Substitutions in a nanobody against a Pseudomonas MarR family regulator

The target is a MarR family transcriptional regulator from Pseudomonas.

Target sequence: MEAFFFGYQAFTAKADEMLERRGLSRVHQRIVFFIGRYPDLSVKELLDRLGVSKQALNMPLRQLTEMGLVQGVASPTDKRKRLLCLTPDGTSLEESLRREQVKLLQKAFAQAGEAAVDGWMAVNRALGDSRQA

Starting nanobody, numbered sequentially rather than by an antibody scheme: QVQLQESGGGLVQAGGSLRLSCAAAGRTSSIYYLGWFRQAPGKEREFVGTMNWVSGTLYYADSVKGRFIISRDNAKNTVYLQMNSLKPEDTAVYYCAATALTRKGPEPYQYWGQGTQVTVSS

All structures and binding effects here are computed predictions, not measurements.

Trial 1. The substitution is Tyr33Ile, in the binder's CDR1, with the starting design as the reference. Tyr33 hydrogen-bonds to the target's Asp40 and packs against Asp40, Val73 and Pro76. As far as predicted binding goes, Tyr33Ile is highly detrimental. The variant cannot be placed reliably on the target, so there are no new contacts to read. Isoleucine has neither a hydroxyl nor a broad ring, so it probably gives up the polar and nonpolar interactions together.

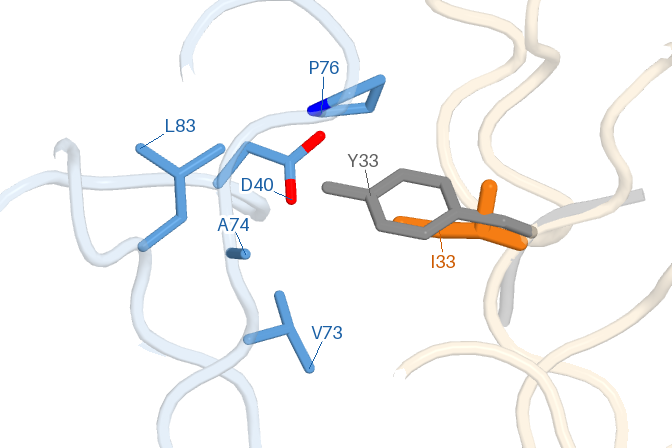
Tyr33Ile laid onto the reference pose near target Asp40, Val73 and Pro76, with the old side chain gray, the new one orange and target residues blue. Throughout, dashed lines are the polar contacts of just the one model drawn; only those that persist from model to model count as bonds in the text.

Trial 2. Tyr32Ile changes the neighboring CDR1 residue. Tyr32 hydrogen-bonds to the side chain and backbone of the target's Asp40, and rests against Asp40 and Cys85. The variant's modelled binding falls far below the reference. Again, no trustworthy pose emerges. A short, branched hydrocarbon cannot supply tyrosine's hydrogen bonds to the Asp40 loop, which is a plausible cause.

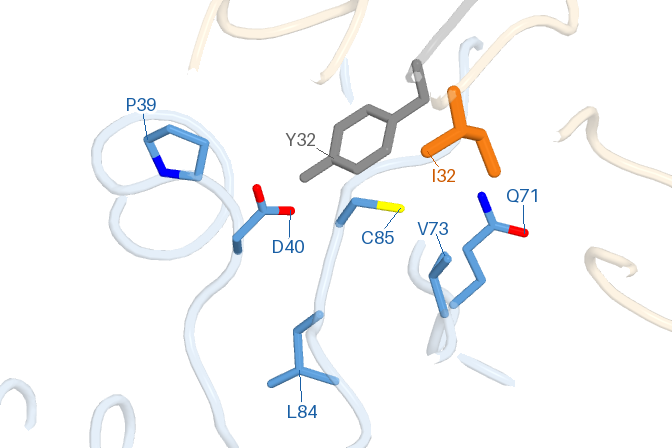
Tyr32Ile with target Pro39, Asp40, Val73 and Cys85.

Trial 3. Pro106Tyr is in CDR3, where the proline lies against Gln71 and Val73 on a target strand. The variant behaves as an improved binder in the prediction and becomes the reference. Tyr106 keeps the Val73 contact and adds a hydrogen bond to the backbone of target Ala74. Elsewhere, the binder's Tyr32 picks up target Pro39, while Leu101 and Thr102 lose their hold on Gln71. A longer side chain that can both pack and hydrogen-bond seems to suit this strand well enough to cover those losses.

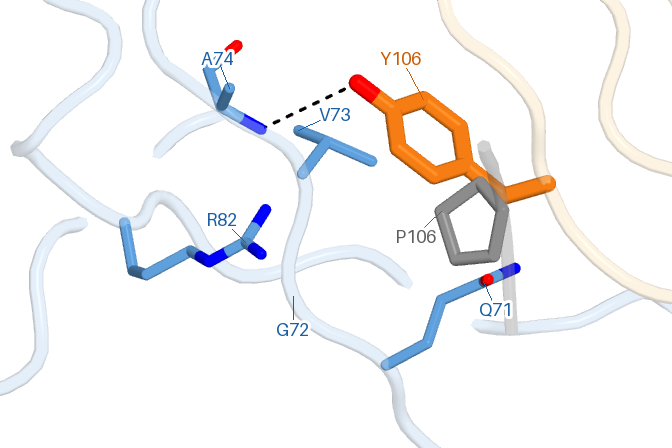
Pro106Tyr with target Gln71, Val73, Ala74 and Arg82.

Trial 4. Tyr33Phe in CDR1 is paired with Arg103Lys in CDR3. Tyr33 bonds to target Asp40 and packs on Asp40, Val73 and Pro76, while Arg103 forms a salt bridge with target Asp89. Compared with the reference, the pair is predicted to reduce affinity sharply. Phe33 still covers Val73 and Pro76 but no longer engages Asp40, and Lys103 touches Asp89 without a salt bridge. The binder's Tyr32 also shifts toward Val73, losing Pro39 and part of its grip on Asp40. The missing hydroxyl is a reasonable suspect, although the lysine may share the blame.

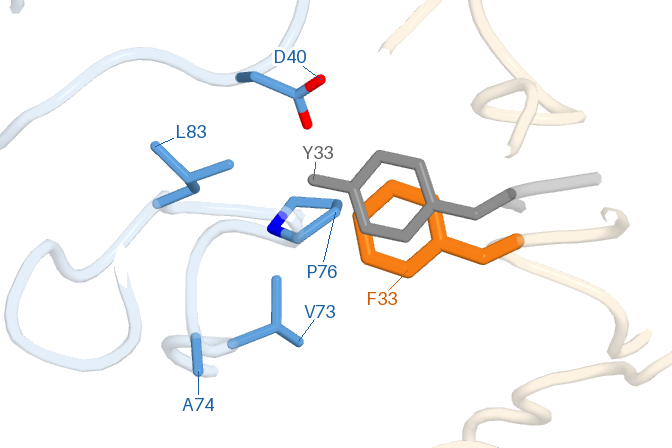
Tyr33Phe with target Asp40, Val73 and Pro76.

Trial 5. Thr102Tyr replaces a CDR3 residue that only grazes target Pro88. It leaves the nanobody a weaker predicted binder. Despite its size, Tyr102 merely brushes Gln71 and Pro88, while Tyr106 loses its bond to target Ala74 and Tyr32 comes off Pro39. The ring appears to disturb the binding loops without finding a useful surface of its own.

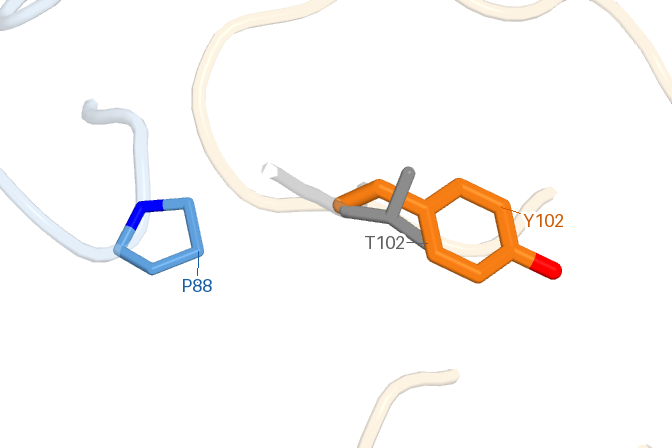
Thr102Tyr with target Pro88.

Trial 6. Arg103Gly and Tyr109Glu are both in CDR3. Arg103 holds the salt bridge to target Asp89, and Tyr109 has only marginal contact with target Pro76. Modelled in complex with the target, the variant is seemingly a stronger binder, and it is carried forward as the reference. The backbones of Thr102, Gly103, Gly105 and Glu107 now hydrogen-bond to target Gln71, while Glu109 makes no persistent contact. The salt bridge goes, as do Tyr106's packing on Val73 and the contacts of Tyr32 and Val54 with Pro39. Glycine's flexibility may let the loop close around Gln71, and that could be worth more than an ion pair. Neither substitution is tested alone, so the credit stays with the pair.

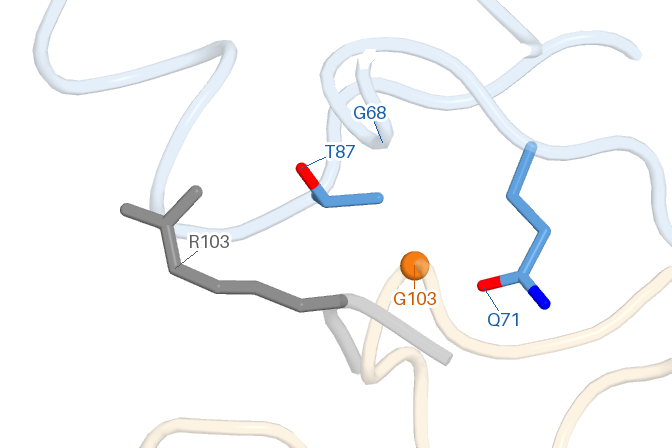
Arg103Gly, with the old binder laid onto the new pose, near target Gly68, Gln71 and Thr87.

Trial 7. Glu107His alters a CDR3 residue that bonds to target Gln71 through its backbone and forms a salt bridge with target Arg82. For predicted binding, the substitution is about neutral, and the reference keeps Glu107. His107 retains the backbone bond but loses the salt bridge. The main chain therefore seems to matter more here than the charge, perhaps because water competes well for such charged groups.

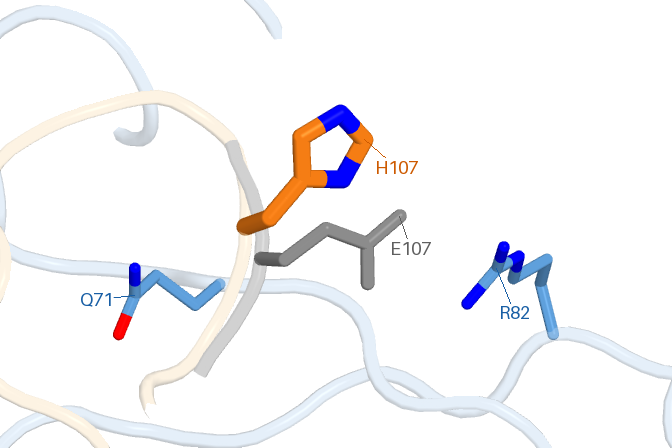
Glu107His with target Gln71 and Arg82.

Trial 8. Thr50Leu and Ser55Gln are made together in CDR2. Thr50 sits against target Pro76, and Ser55 against target Pro39. The variant's computed binding underperforms the reference. Leu50 and Gln55 touch the same prolines as before, so the contacts do not explain the drop. Both side chains are larger and gain no new partner, but which one is responsible remains open.

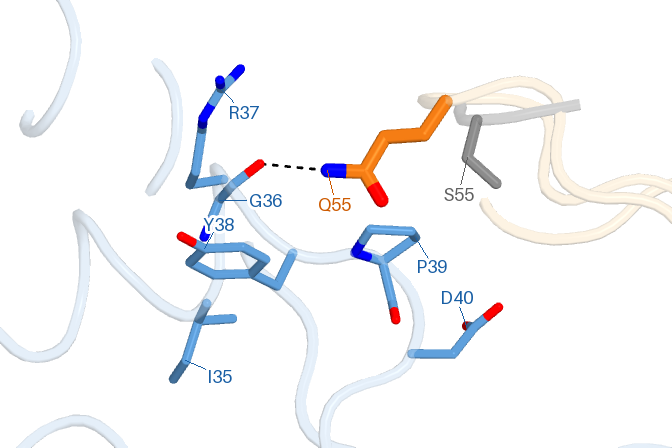
Ser55Gln with target Tyr38, Pro39 and Asp40.

Trial 9. Tyr32Met returns to CDR1, where Tyr32 now packs on target Asp40, Val73 and Cys85 and still hydrogen-bonds to the side chain and backbone of Asp40. The variant behaves as a compromised binder in the model. Met32 keeps only Cys85, and the binder's Gly105 loses its backbone bond to Gln71. Methionine can supply some nonpolar contact, but like isoleucine it lacks the hydroxyl that seems to tie this position to Asp40.

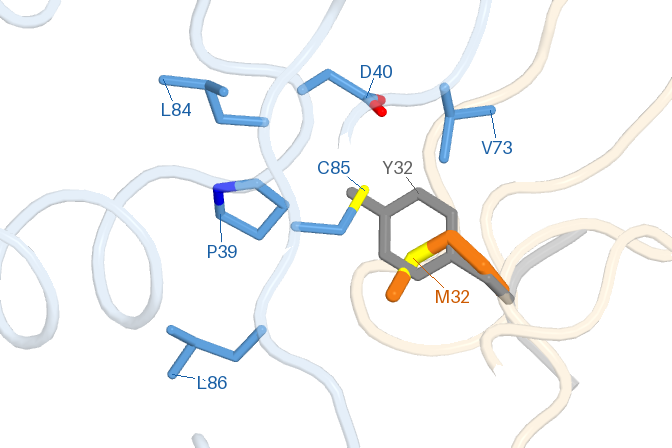
Tyr32Met with target Asp40, Val73 and Cys85.

Trial 10. Ser29Asn in CDR1 comes with Leu101Val in CDR3. Ser29 just reaches target Pro88, while Leu101 lies against Gln71, Cys85 and Thr87. Relative to the reference, the pair is predicted to enhance affinity, and this variant becomes the new reference. Val101 keeps Gln71 and Cys85 but releases Thr87. Asn29 and its neighbor Ser30 now both pack against Pro88, in a target helix. The smaller valine may let CDR1 settle closer, or the longer asparagine may simply reach farther, and this trial cannot separate the two.

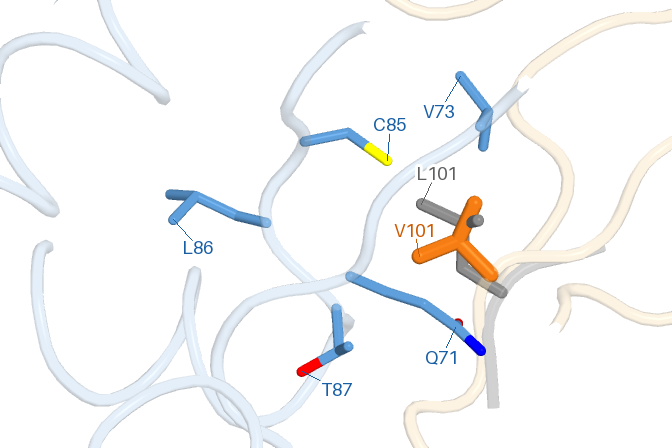
Leu101Val with target Gln71, Cys85 and Thr87.

Trial 11. Tyr59Phe in CDR2 is combined with Gly103Ala in CDR3. Tyr59 hydrogen-bonds to target Asp40 and lies on Pro76 and Thr77, and the Gly103 backbone bonds to target Gln71. These substitutions leave a weaker binder by prediction. Phe59 packs on Asp40, Pro76 and Thr77 but has no hydroxyl to bond with. Ala103 touches Asp89, and positions 102 and 103 lose their backbone bonds to Gln71. The binder's Pro108 gains contact with Gln71, but Asn29 and Ser30 leave Pro88. Each substitution removes a polar interaction, so either or both could explain the result.

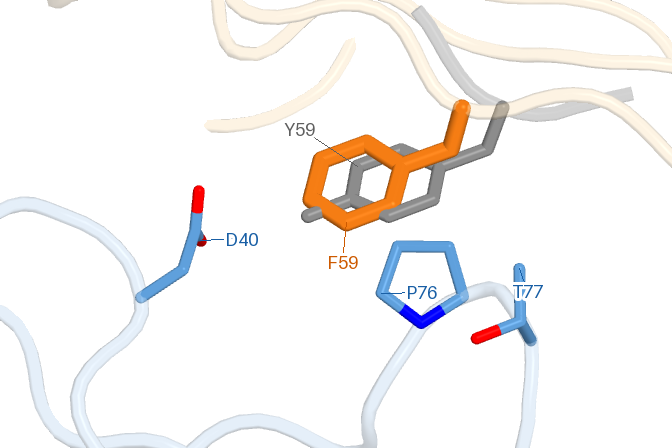
Tyr59Phe with target Asp40, Pro76 and Thr77.

Trial 12. Tyr32Leu and Tyr33Lys replace the adjacent CDR1 tyrosines. Both hydrogen-bond to target Asp40, and between them they cover Val73, Pro76 and Cys85. In the modelled complex, the variant looks like a much weaker binder. It has no dependable pose. Lysine could in principle pair with an aspartate, but that possibility does not appear to make up for losing the rings and their hydroxyls.

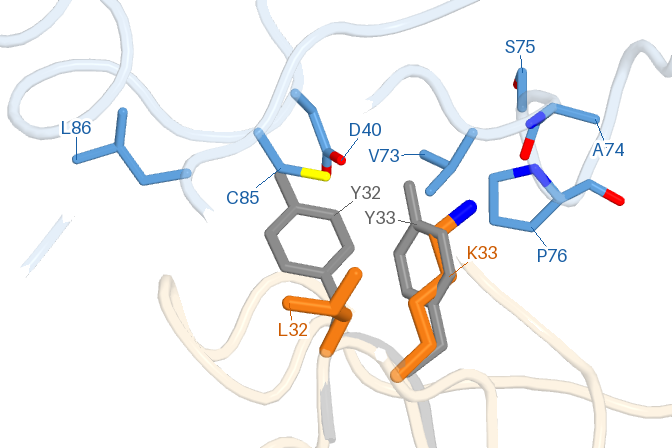
Tyr32Leu and Tyr33Lys laid onto the reference pose near target Asp40, Val73, Pro76 and Cys85.

Trial 13. Tyr33Met in CDR1 is paired with Asn52Lys in CDR2. Both original residues hydrogen-bond to target Asp40, and Tyr33 also packs on Asp40, Val73 and Pro76. For computed binding, the combination is severely detrimental. The binding mode is too uncertain to give contacts. Asp40 may need precisely placed partners more than a nearby positive charge, though losing Tyr33 could be enough on its own, as in trial 1.

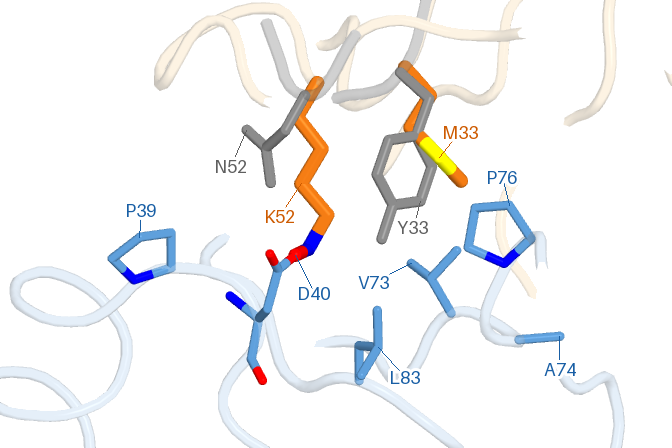
Tyr33Met and Asn52Lys with target Asp40, Val73 and Pro76.

Trial 14. Gly103Phe puts a ring on the CDR3 glycine whose backbone bonds to target Gln71. The variant's predicted binding trails the reference by a wide margin. Phe103 packs against Pro88 and Asp89, and the binder's Pro108 gains Gln71. However, positions 103 and 107 lose their backbone bonds to Gln71, and Asn29 and Ser30 come away from Pro88. Arginine, lysine and alanine at this position also meet Asp89. A side chain here probably steers the loop away from its close fit around Gln71.

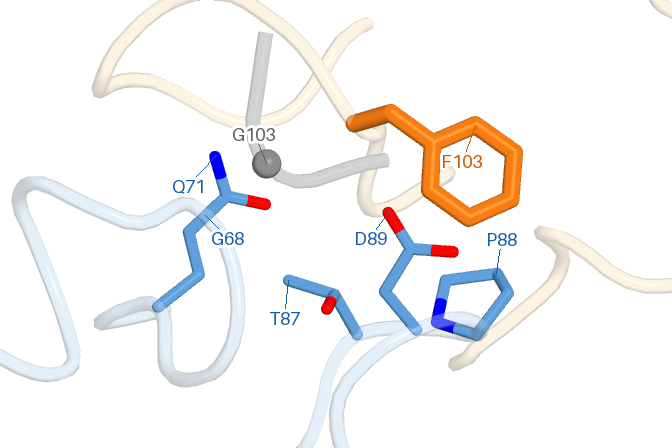
Gly103Phe with target Gln71, Pro88 and Asp89.

Trial 15. Tyr33Leu in CDR1 accompanies Val54Met in CDR2. Tyr33 bonds to target Asp40 and spans Val73 and Pro76, whereas Val54 hardly meets target Pro39. The variant behaves as a poorer binder in the calculation. Leu33 retains only Pro76, and Met54 finds no lasting contact. Tyr32 also loses its bond to the Asp40 backbone, and Asn29 leaves Pro88. The weakened hold on Asp40 is the likely cause, though the contacts do not show why the drop is milder than in the other Tyr33 variants.

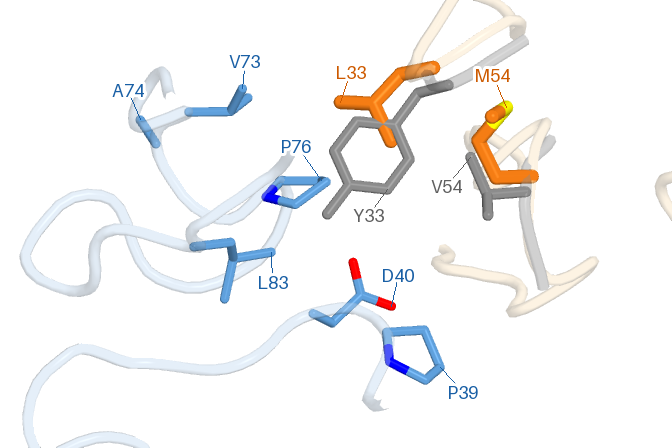
Tyr33Leu and Val54Met with target Pro39, Asp40, Val73 and Pro76.

Trial 16. Pro108Met replaces a CDR3 proline that rests on target Val73. Against the reference, it is predicted to reduce affinity greatly. Met108 touches Gln71 as well as Val73, and Thr102 gains a hydrogen bond to Gln71. Meanwhile, Val101 loses target Cys85, and Asn29 and Ser30 lose Pro88. Proline restricts the backbone, so it may be holding CDR3 in a shape that the rest of the interface depends on.

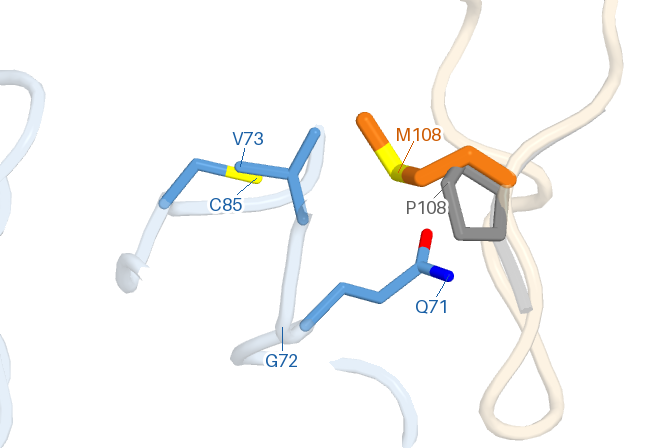
Pro108Met with target Gln71, Val73 and Cys85.

The best design overall is the one from trial 10, carrying Ser29Asn, Leu101Val, Arg103Gly, Pro106Tyr and Tyr109Glu. It is predicted to bind far better than the starting nanobody, and its interface is modelled with confidence.

Final sequence: QVQLQESGGGLVQAGGSLRLSCAAAGRTNSIYYLGWFRQAPGKEREFVGTMNWVSGTLYYADSVKGRFIISRDNAKNTVYLQMNSLKPEDTAVYYCAATAVTGKGYEPEQYWGQGTQVTVSS

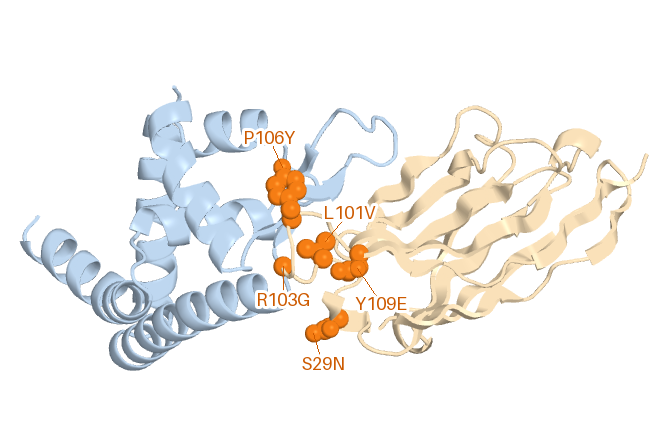
The whole final complex, with the target pale blue, the binder pale orange and side chains that differ from the start as orange spheres.

For this target, the predictions favor surrounding Asp40 with neutral hydrogen-bonding side chains from the binder's Tyr32, Tyr33, Asn52 and Tyr59. The tyrosine rings also cover the target's Val73, Pro76, Thr77 and Cys85. The case for tyrosine is strongest at 32 and 33, since positions 52 and 59 change only in pairs. Nearby, the binder's Phe47 and Thr50 lie on Pro76 and Ser55 on Pro39, and enlarging 50 and 55 together is disfavored.

At the target's Gln71, the predictions favor backbone hydrogen bonds from CDR3, with compact Thr102, glycine at 103 and Pro108 against Val73. Tyrosine is preferred to proline at 106, where it ends up against Arg82, while the charge at 107 seems dispensable. Val101 on Gln71 and Cys85 is favored together with Asn29 on Pro88. The models argue against trading the CDR1 tyrosines for nonpolar residues or lysine, adding bulk at 102 or 103, and giving up Pro108 for a long, flexible side chain.